Side-chain changes in a nanobody modelled against an electron transfer flavoprotein subunit

The starting design is a 125-residue nanobody (VHH) directed at an electron transfer flavoprotein subunit alpha/FixB family protein from Pseudomonadota, of which the sequence shown may be one domain. All structures and effects on binding are computed predictions rather than measurements. Residues are numbered sequentially along each chain, not by an antibody scheme.

Target: MTDRKNILMVAAEKQAEALRMASGLTLLDDAVRIVAWGKLPDEPAVAEQMEALAFAEVPLDELEASSSGMGVLARQIIDNDVVFIV

Starting design: QVQLQESGGGLVQPGGSLRLSCAASGFYFAFSEMSWVRQAPGEGREWVSYISGAGRRKYYADSVKGRFTIARDNVKNTLYLLMDSLKSDDTAVYYCARTFGGPQYYNDLEYMDVWGQGTQVTVSS

A model of the two together, with the target as the first chain:
């Protein structure tokens, strides 16, 4: 349909999988944004997805499990139409 | 640790030019939207410019449009503000900031979660 969705992907536990899902979602007409809850692991699967996401201009924020990171996450949840937590 | 450090400020005459730099570390710079914000003496903070992660979207406050150019180098993890035709009203401390507000809240200071320490720009004859 004509309604474009703002999608937040929260990469919490399965970060490579979350990034792969986000890359797939960029094939739709929706806007995708990523929050990584903690540091992304330094591994080839993550690096490959990061290259694809950079090409697609998907914003990504690494947030710390702190009061300031929680504040940013809360605002992102409020501002997006659909939220995935992986 | 996430850090932003500005440099390139100084004293210039009206009509002069400066290039500000902002070195970023500790986060994925190429995935982050960035802004410049300034604060004149005795004033509140004023949003100046915004740039998207890959640099394809750039926005400017009306007061600087046509005179300032925001740019980024995602290889060097550096944000720039090219300032031309400087006026005394441009005198301020200039901060770079990371924003998460997107196109909807691109100029909203509440959406800027990481700040540099600032660099002083003084425009005086």
């Amino acid at each position: 349909m004509t309604d474009r969705k703002n999608i937040l992907m929260v990469a919490a536990e399965k970060q490579a999988e979350a990034l792969r899902m986000a890359s797939g979602l960029t094939l739709l007409d929706d806007a995708v944004r990523i929050v990584a809850w903690g540091k992304l692991p330094d591994e080839p699967a993550v690096a490959e997805q990061m290259e694809a996401l950079a090409f697609a201009e998907v914003p990504l924020d690494e947030l710390e499990a702190s009061s300031s990171g929680m504040g940013v996450l809360a605002r992102q949840i409020i501002d997006n139409d659909v939220v995935f937590i992986v | 640790q996430v850090q932003l450090q500005e440099s390139g400020g100084g004293l210039v005459q009206p009509g002069g030019s400066l290039r500000l730099s902002c070195a970023a570390s500790g986060f994925y710079f190429a995935f982050s939207e960035m802004s410049w914000v300034r604060q004149a003496p005795g004033e509140g903070r004023e949003w100046v410019s915004y740039i998207s992660g890959a640099g394809r979207r750039k926005y400017y406050a009306d007061s600087v449009k046509g005179r300032f150019t925001i740019a980024r180098d995602n290889v060097k993890n550096t944000l720039y503000l090219l300032m031309d035709s400087l006026k005394s009203d441009d005198t301020a401390v200039y901060y770079c900031a990371r924003t998460f507000g997107g196109p909807q809240y691109y100029n909203d200071l509440e959406y800027m979660d990481v700040w540099g320490q600032g660099t002083q720009v003084t425009v005086s004859s």

All three binding loops meet the target. In CDR1, Y28 lies against target L40, M50 and E62, F31 covers target M50, L53, A54 and L60, and E33 forms a salt bridge with target R33. In CDR2, A54 and R56 engage target E57. In CDR3, F100, E110, Y111 and D113 lie along target V72, R75, Q76 and D79. Each variant changes the binder in the working design, the highest-ranked sequence so far.

1. Y105F with Y111F ranks lower than the start. Binder Y111 originally hydrogen-bonds to target D79, which binder Y105 only grazes; without their hydroxyls, the nanobody cannot be placed reliably. Loss of that hydrogen bond is a plausible cause, but the two changes are not separated.

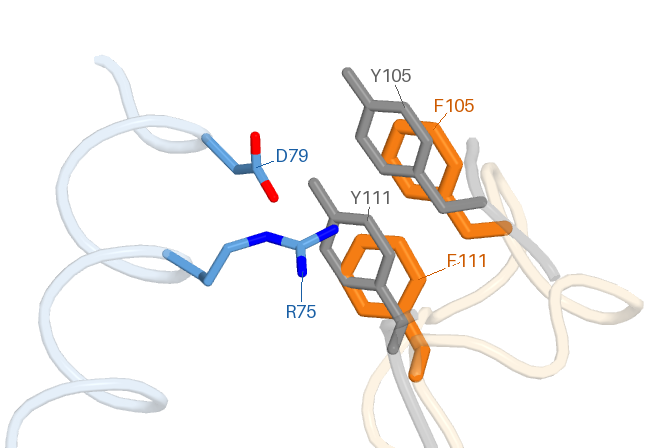
Y105F and Y111F near target R75 and D79, with old side chains gray, new ones orange and target residues blue. Here and below, any dashes link polar atoms that lie close in one sampled model; the discussion ignores those that don't recur across predictions.

2. G53P raises predicted affinity and is carried forward. The CDR2 glycine scarcely reaches target E57, whereas proline rests against target P59 and may also stiffen the loop. Binder E33 now meets P59 too, and hydrogen bonds appear from binder Y28 to target E62 and from binder R56 to the target F55 backbone, while binder D113 leaves target V72.

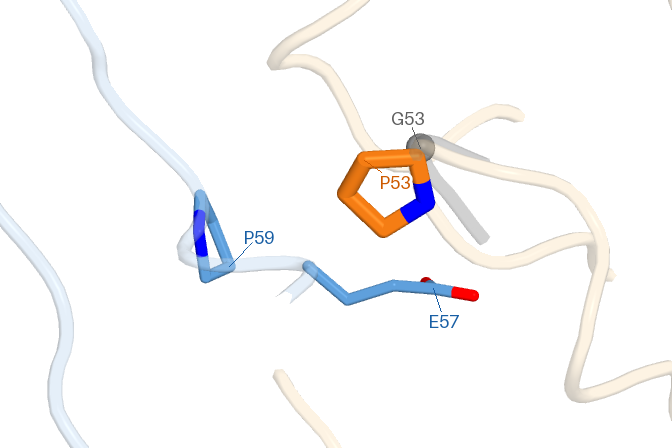
G53P with target E57 and P59.

3. G101E leaves predicted binding about unchanged and is not kept. Where the CDR3 glycine only brushes target R33, glutamate gives a backbone hydrogen bond to it and another hydrogen bond to target Q76. Its charge also sits near target D79, and this repulsion, with lost packing at binder P53 and F100, may cancel the gains.

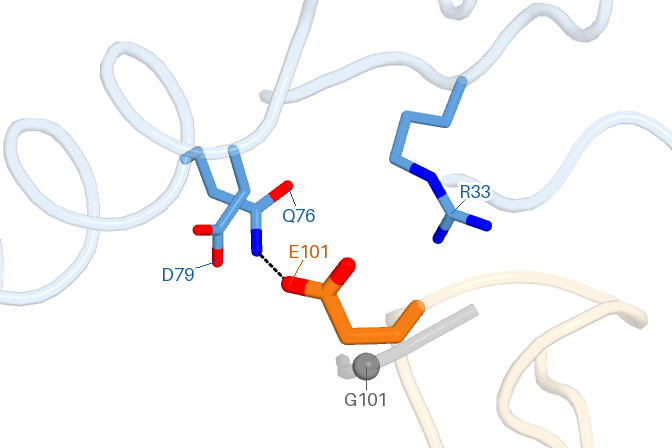
G101E with target R33, Q76 and D79.

4. G55L is expected to be a much weaker binder. This CDR2 glycine has only marginal contact with target E57, and the variant has no dependable pose. Contacts do not explain the loss; the loop may need a backbone shape that glycine adopts more easily.

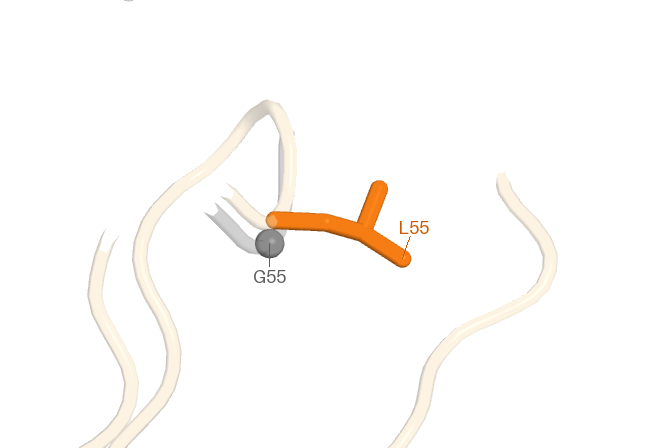
The binder change G55L in close-up.

5. With E33D and A54K, predicted affinity falls steeply, and the binding geometry becomes uncertain. Aspartate may be too short to keep binder E33's salt bridge to target R33. Lysine may crowd the place where binder A54 nestles against target E57 with a backbone hydrogen bond. Either change could be responsible.

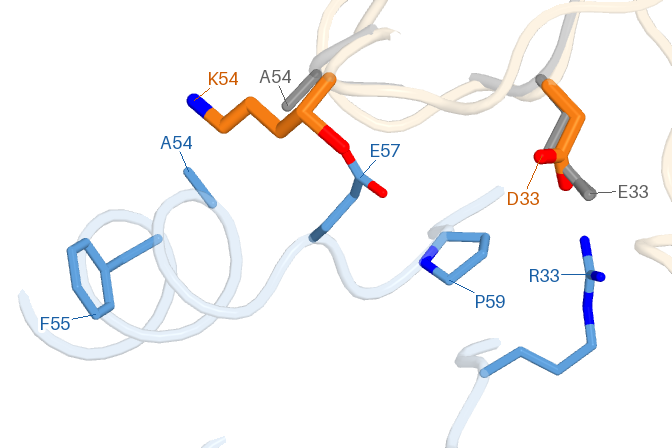
E33D and A54K with target R33, A54, F55, E57 and P59.

6. F100Y ranks about level with the working design, which keeps phenylalanine. Both rings lie against target V72, R75 and Q76. Tyrosine adds a hydrogen bond to R75, which perhaps does little more than replace bonds to water.

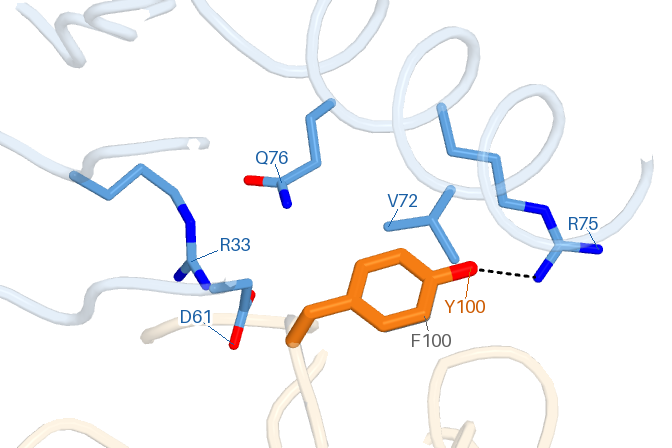
F100Y with target V72, R75 and Q76.

7. After E110D, predicted binding is essentially unchanged, and glutamate stays. The shorter side chain makes no stable target contact, giving up a salt bridge and a backbone hydrogen bond with target R75. That pairing therefore seems to contribute little.

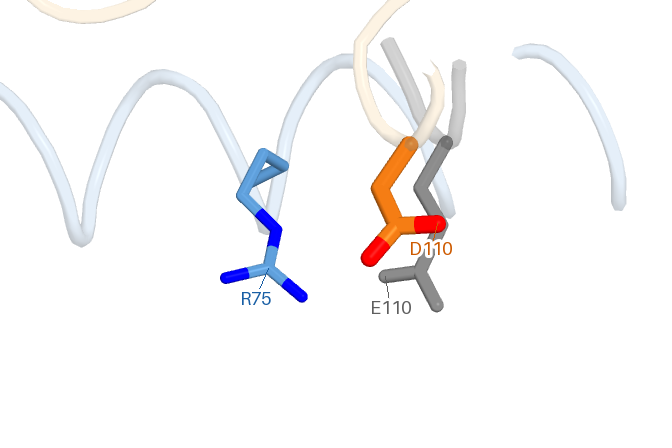
E110D with target R75.

8. F31E ranks far lower. The phenylalanine covers target M50, L53, A54 and L60, and its backbone hydrogen-bonds to that of L60. Glutamate yields no trustworthy complex, probably because burying a charge on this nonpolar patch is costly and the ring's packing is lost.

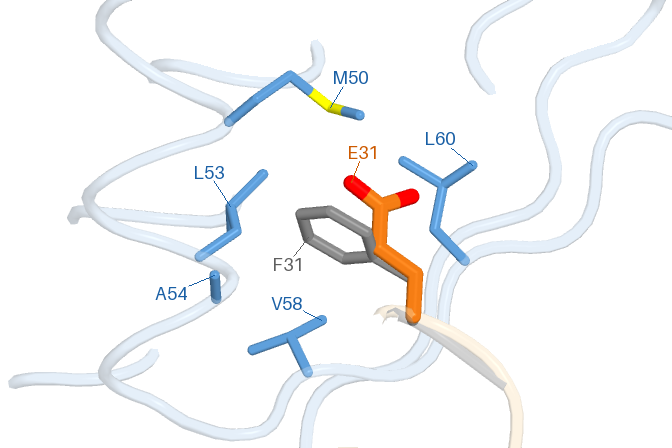
F31E, laid onto the earlier design's pose, with target M50, L53, A54, V58 and L60.

9. P53Y sharply reduces predicted binding. Proline fits against target P59, but with tyrosine the nanobody's position is unresolved. Since glycine is workable here and proline ranks higher, the site appears to reward compact packing while lacking room for an aromatic ring.

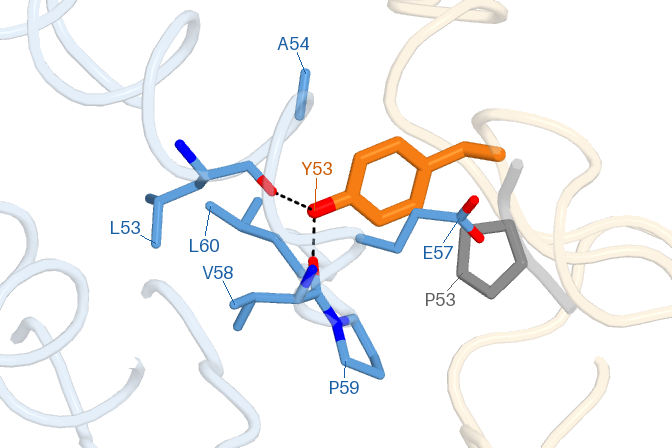
P53Y with target E57, V58, P59 and L60.

10. S32L is inferior by the score. Leucine presses against target L60 and D61, which the CDR1 serine only skims, and new polar links include a salt bridge from binder R98 to target D61. However, binder P53 and Y105 lose their packing with target P59 and D79, respectively, suggesting that the added bulk shifts the interface unfavorably.

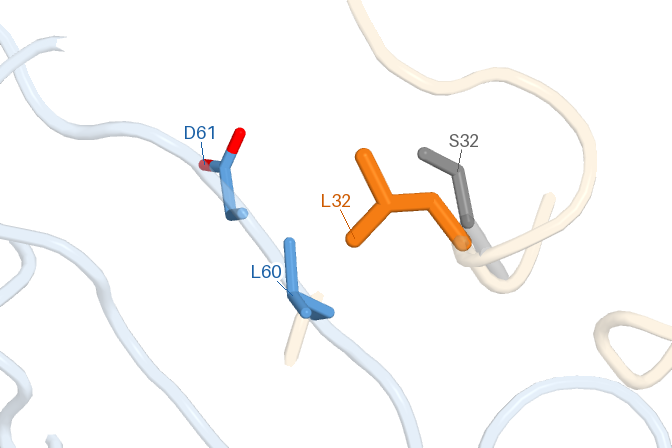
S32L with target L60 and D61.

11. Combining S32Q with R56K gives a far lower rank, and no reliable pose. Binder R56 forms a salt bridge with target E57 and hydrogen-bonds to the target F55 backbone, a network that lysine may not reproduce despite its equal charge. Glutamine could also crowd target L60 and D61, so the cause remains open.

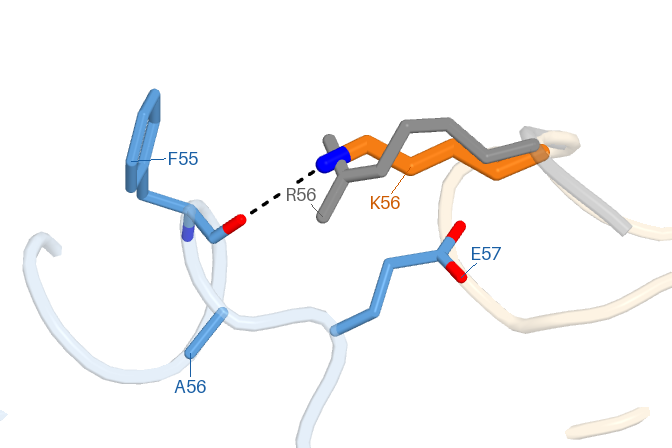
R56K with target F55, A56 and E57.

12. A54W with R98N is expected to bind much more weakly, and its placement is uncertain. Tryptophan may not fit where binder A54 meets target E57, while asparagine removes a positive charge lying just within reach of target D61. Neither change is tested alone.

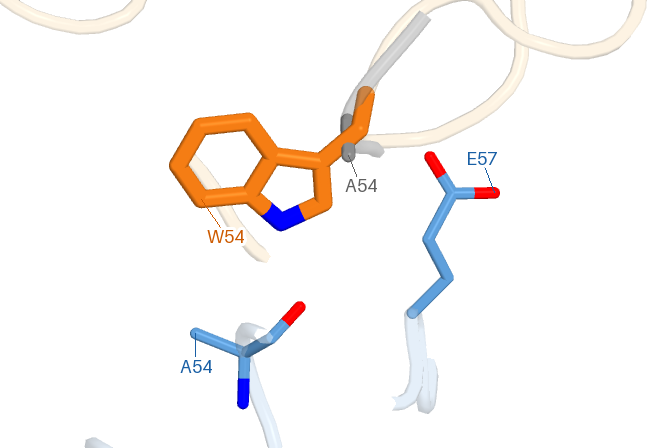
Binder A54W with target A54 and E57.

13. For F31S with S52D, predicted affinity falls greatly, leaving no dependable model of the complex. The first change strips the ring from the nonpolar patch around target M50. The second puts an acid where binder S52 hydrogen-bonds to the acidic target E57. Lost packing and repulsion may both contribute.

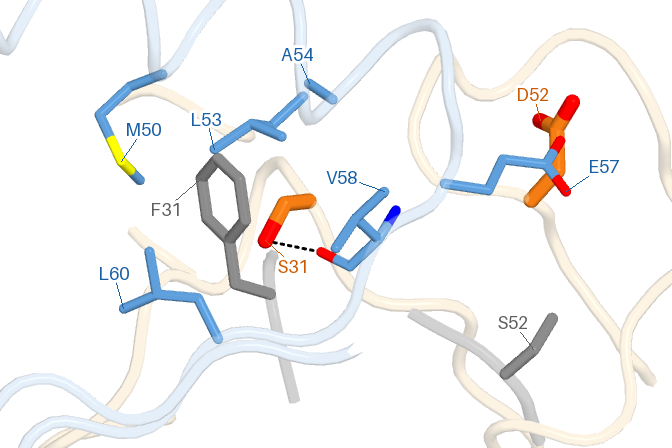
F31S and S52D with target M50, L53, A54, E57 and L60.

14. Y105W makes no appreciable difference to predicted binding and is not adopted. Tyrosine leans on target D79 in the working design, whereas tryptophan hardly meets it, so this CDR3 contact appears dispensable.

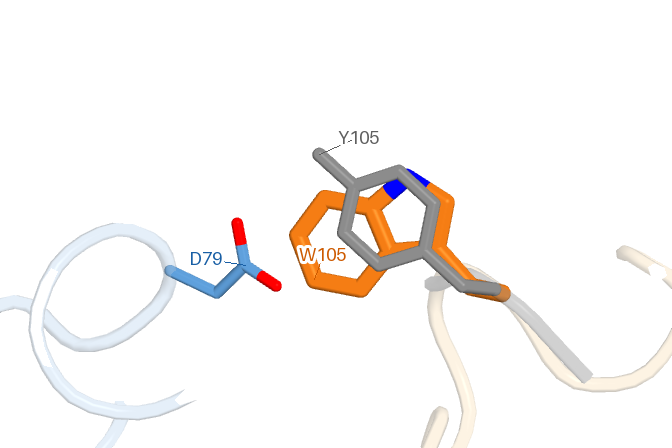
Y105W with target D79.

15. G102P ranks higher and joins the working design. The CDR3 glycine's faint contact with target R33 gives way to proline packing against target D79. Binder G55 and G101 gain backbone hydrogen bonds to target E57 and R33, respectively, and binder R98 pairs with target D61, while binder F100 and Y105 lose some packing. G101E makes similar links without benefit, so proline may help by constraining the loop and meeting D79 without a charge.

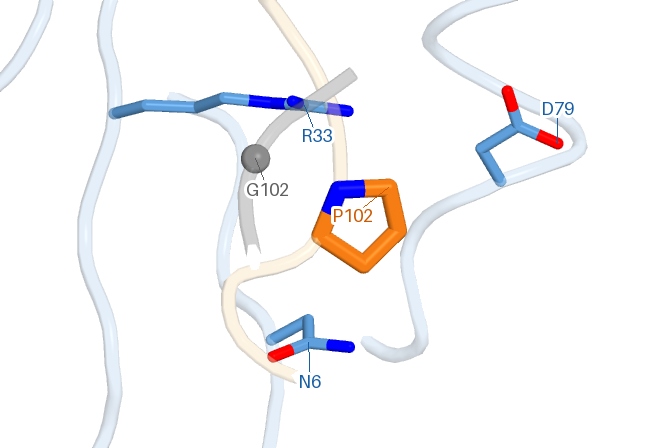
G102P with target N6, R33 and D79.

16. With Y28L and A30R, predicted binding is improved, and both are carried forward. Leucine still contacts target E62 but gives up tyrosine's hydrogen bond to it and the packing with target L40, M50 and L60. Arginine, replacing an alanine with no lasting contact, forms a salt bridge with target E51. That bridge may outweigh the losses, although no variant isolates it.

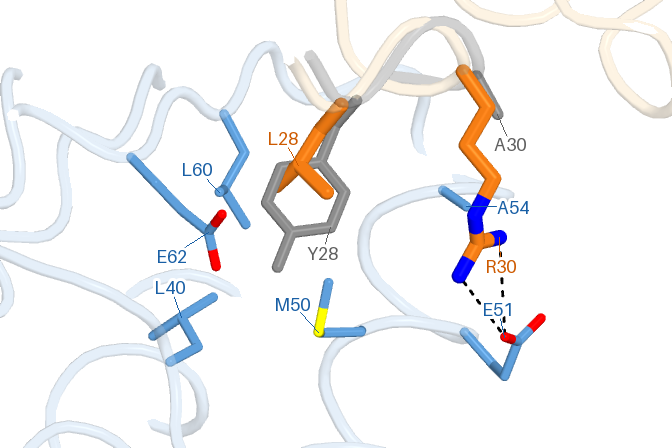
Y28L and A30R with target L40, M50, E51, L60 and E62.

17. F31H lowers predicted affinity, so phenylalanine remains. Histidine preserves the contacts with target M50, A54 and L60, including the backbone hydrogen bond, but loses target L53; binder R57 also loses its salt bridge to target E57. The penalty is milder than with glutamate, suggesting that a smaller, more polar ring partly satisfies this patch.

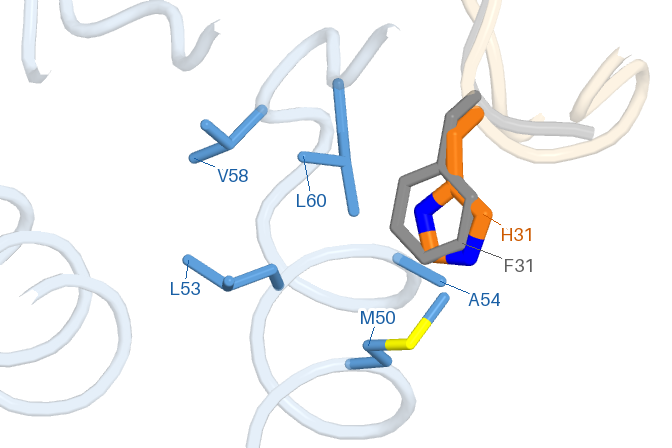
F31H with target M50, L53, A54, V58 and L60.

The best design overall carries Y28L, A30R, G53P and G102P. It ranks far higher than the start, and its interface is predicted with confidence.

Final design: QVQLQESGGGLVQPGGSLRLSCAASGFLFRFSEMSWVRQAPGEGREWVSYISPAGRRKYYADSVKGRFTIARDNVKNTLYLLMDSLKSDDTAVYYCARTFGPPQYYNDLEYMDVWGQGTQVTVSS

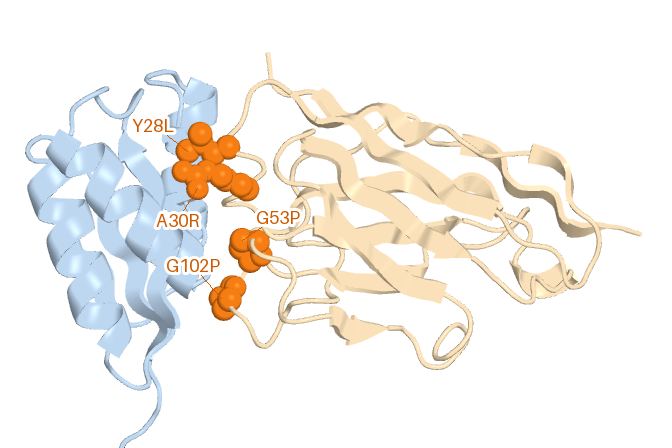
The whole final complex, with the target pale blue, the binder pale orange and side chains that differ from the start as orange spheres.

Against this target, the predictions favor a nonpolar aromatic ring at binder position 31, covering target M50, L53, A54 and L60. Around it they favor complementary charges, with binder E33 facing target R33 and binder R30, accompanied by L28, facing target E51. Target E57 is best surrounded by binder S52, A54, G55, R56 and R57, although the evidence for most of these residues, as for E33 and R30, comes from paired changes or contacts alone. Proline is preferred at binder positions 53 and 102, against target P59 and D79, and the hydroxyl of binder Y111 is probably worth keeping.

The predictions disfavor polar or charged residues at binder position 31 and bulky ones at 32, 53 and 55. Less certainly, they argue against bulk at binder position 54 and acids beside target E57 or D79. Binder positions 100, 105 and 110 tolerate the conservative single changes tried, so an extra hydrogen bond or salt bridge there need not raise predicted affinity.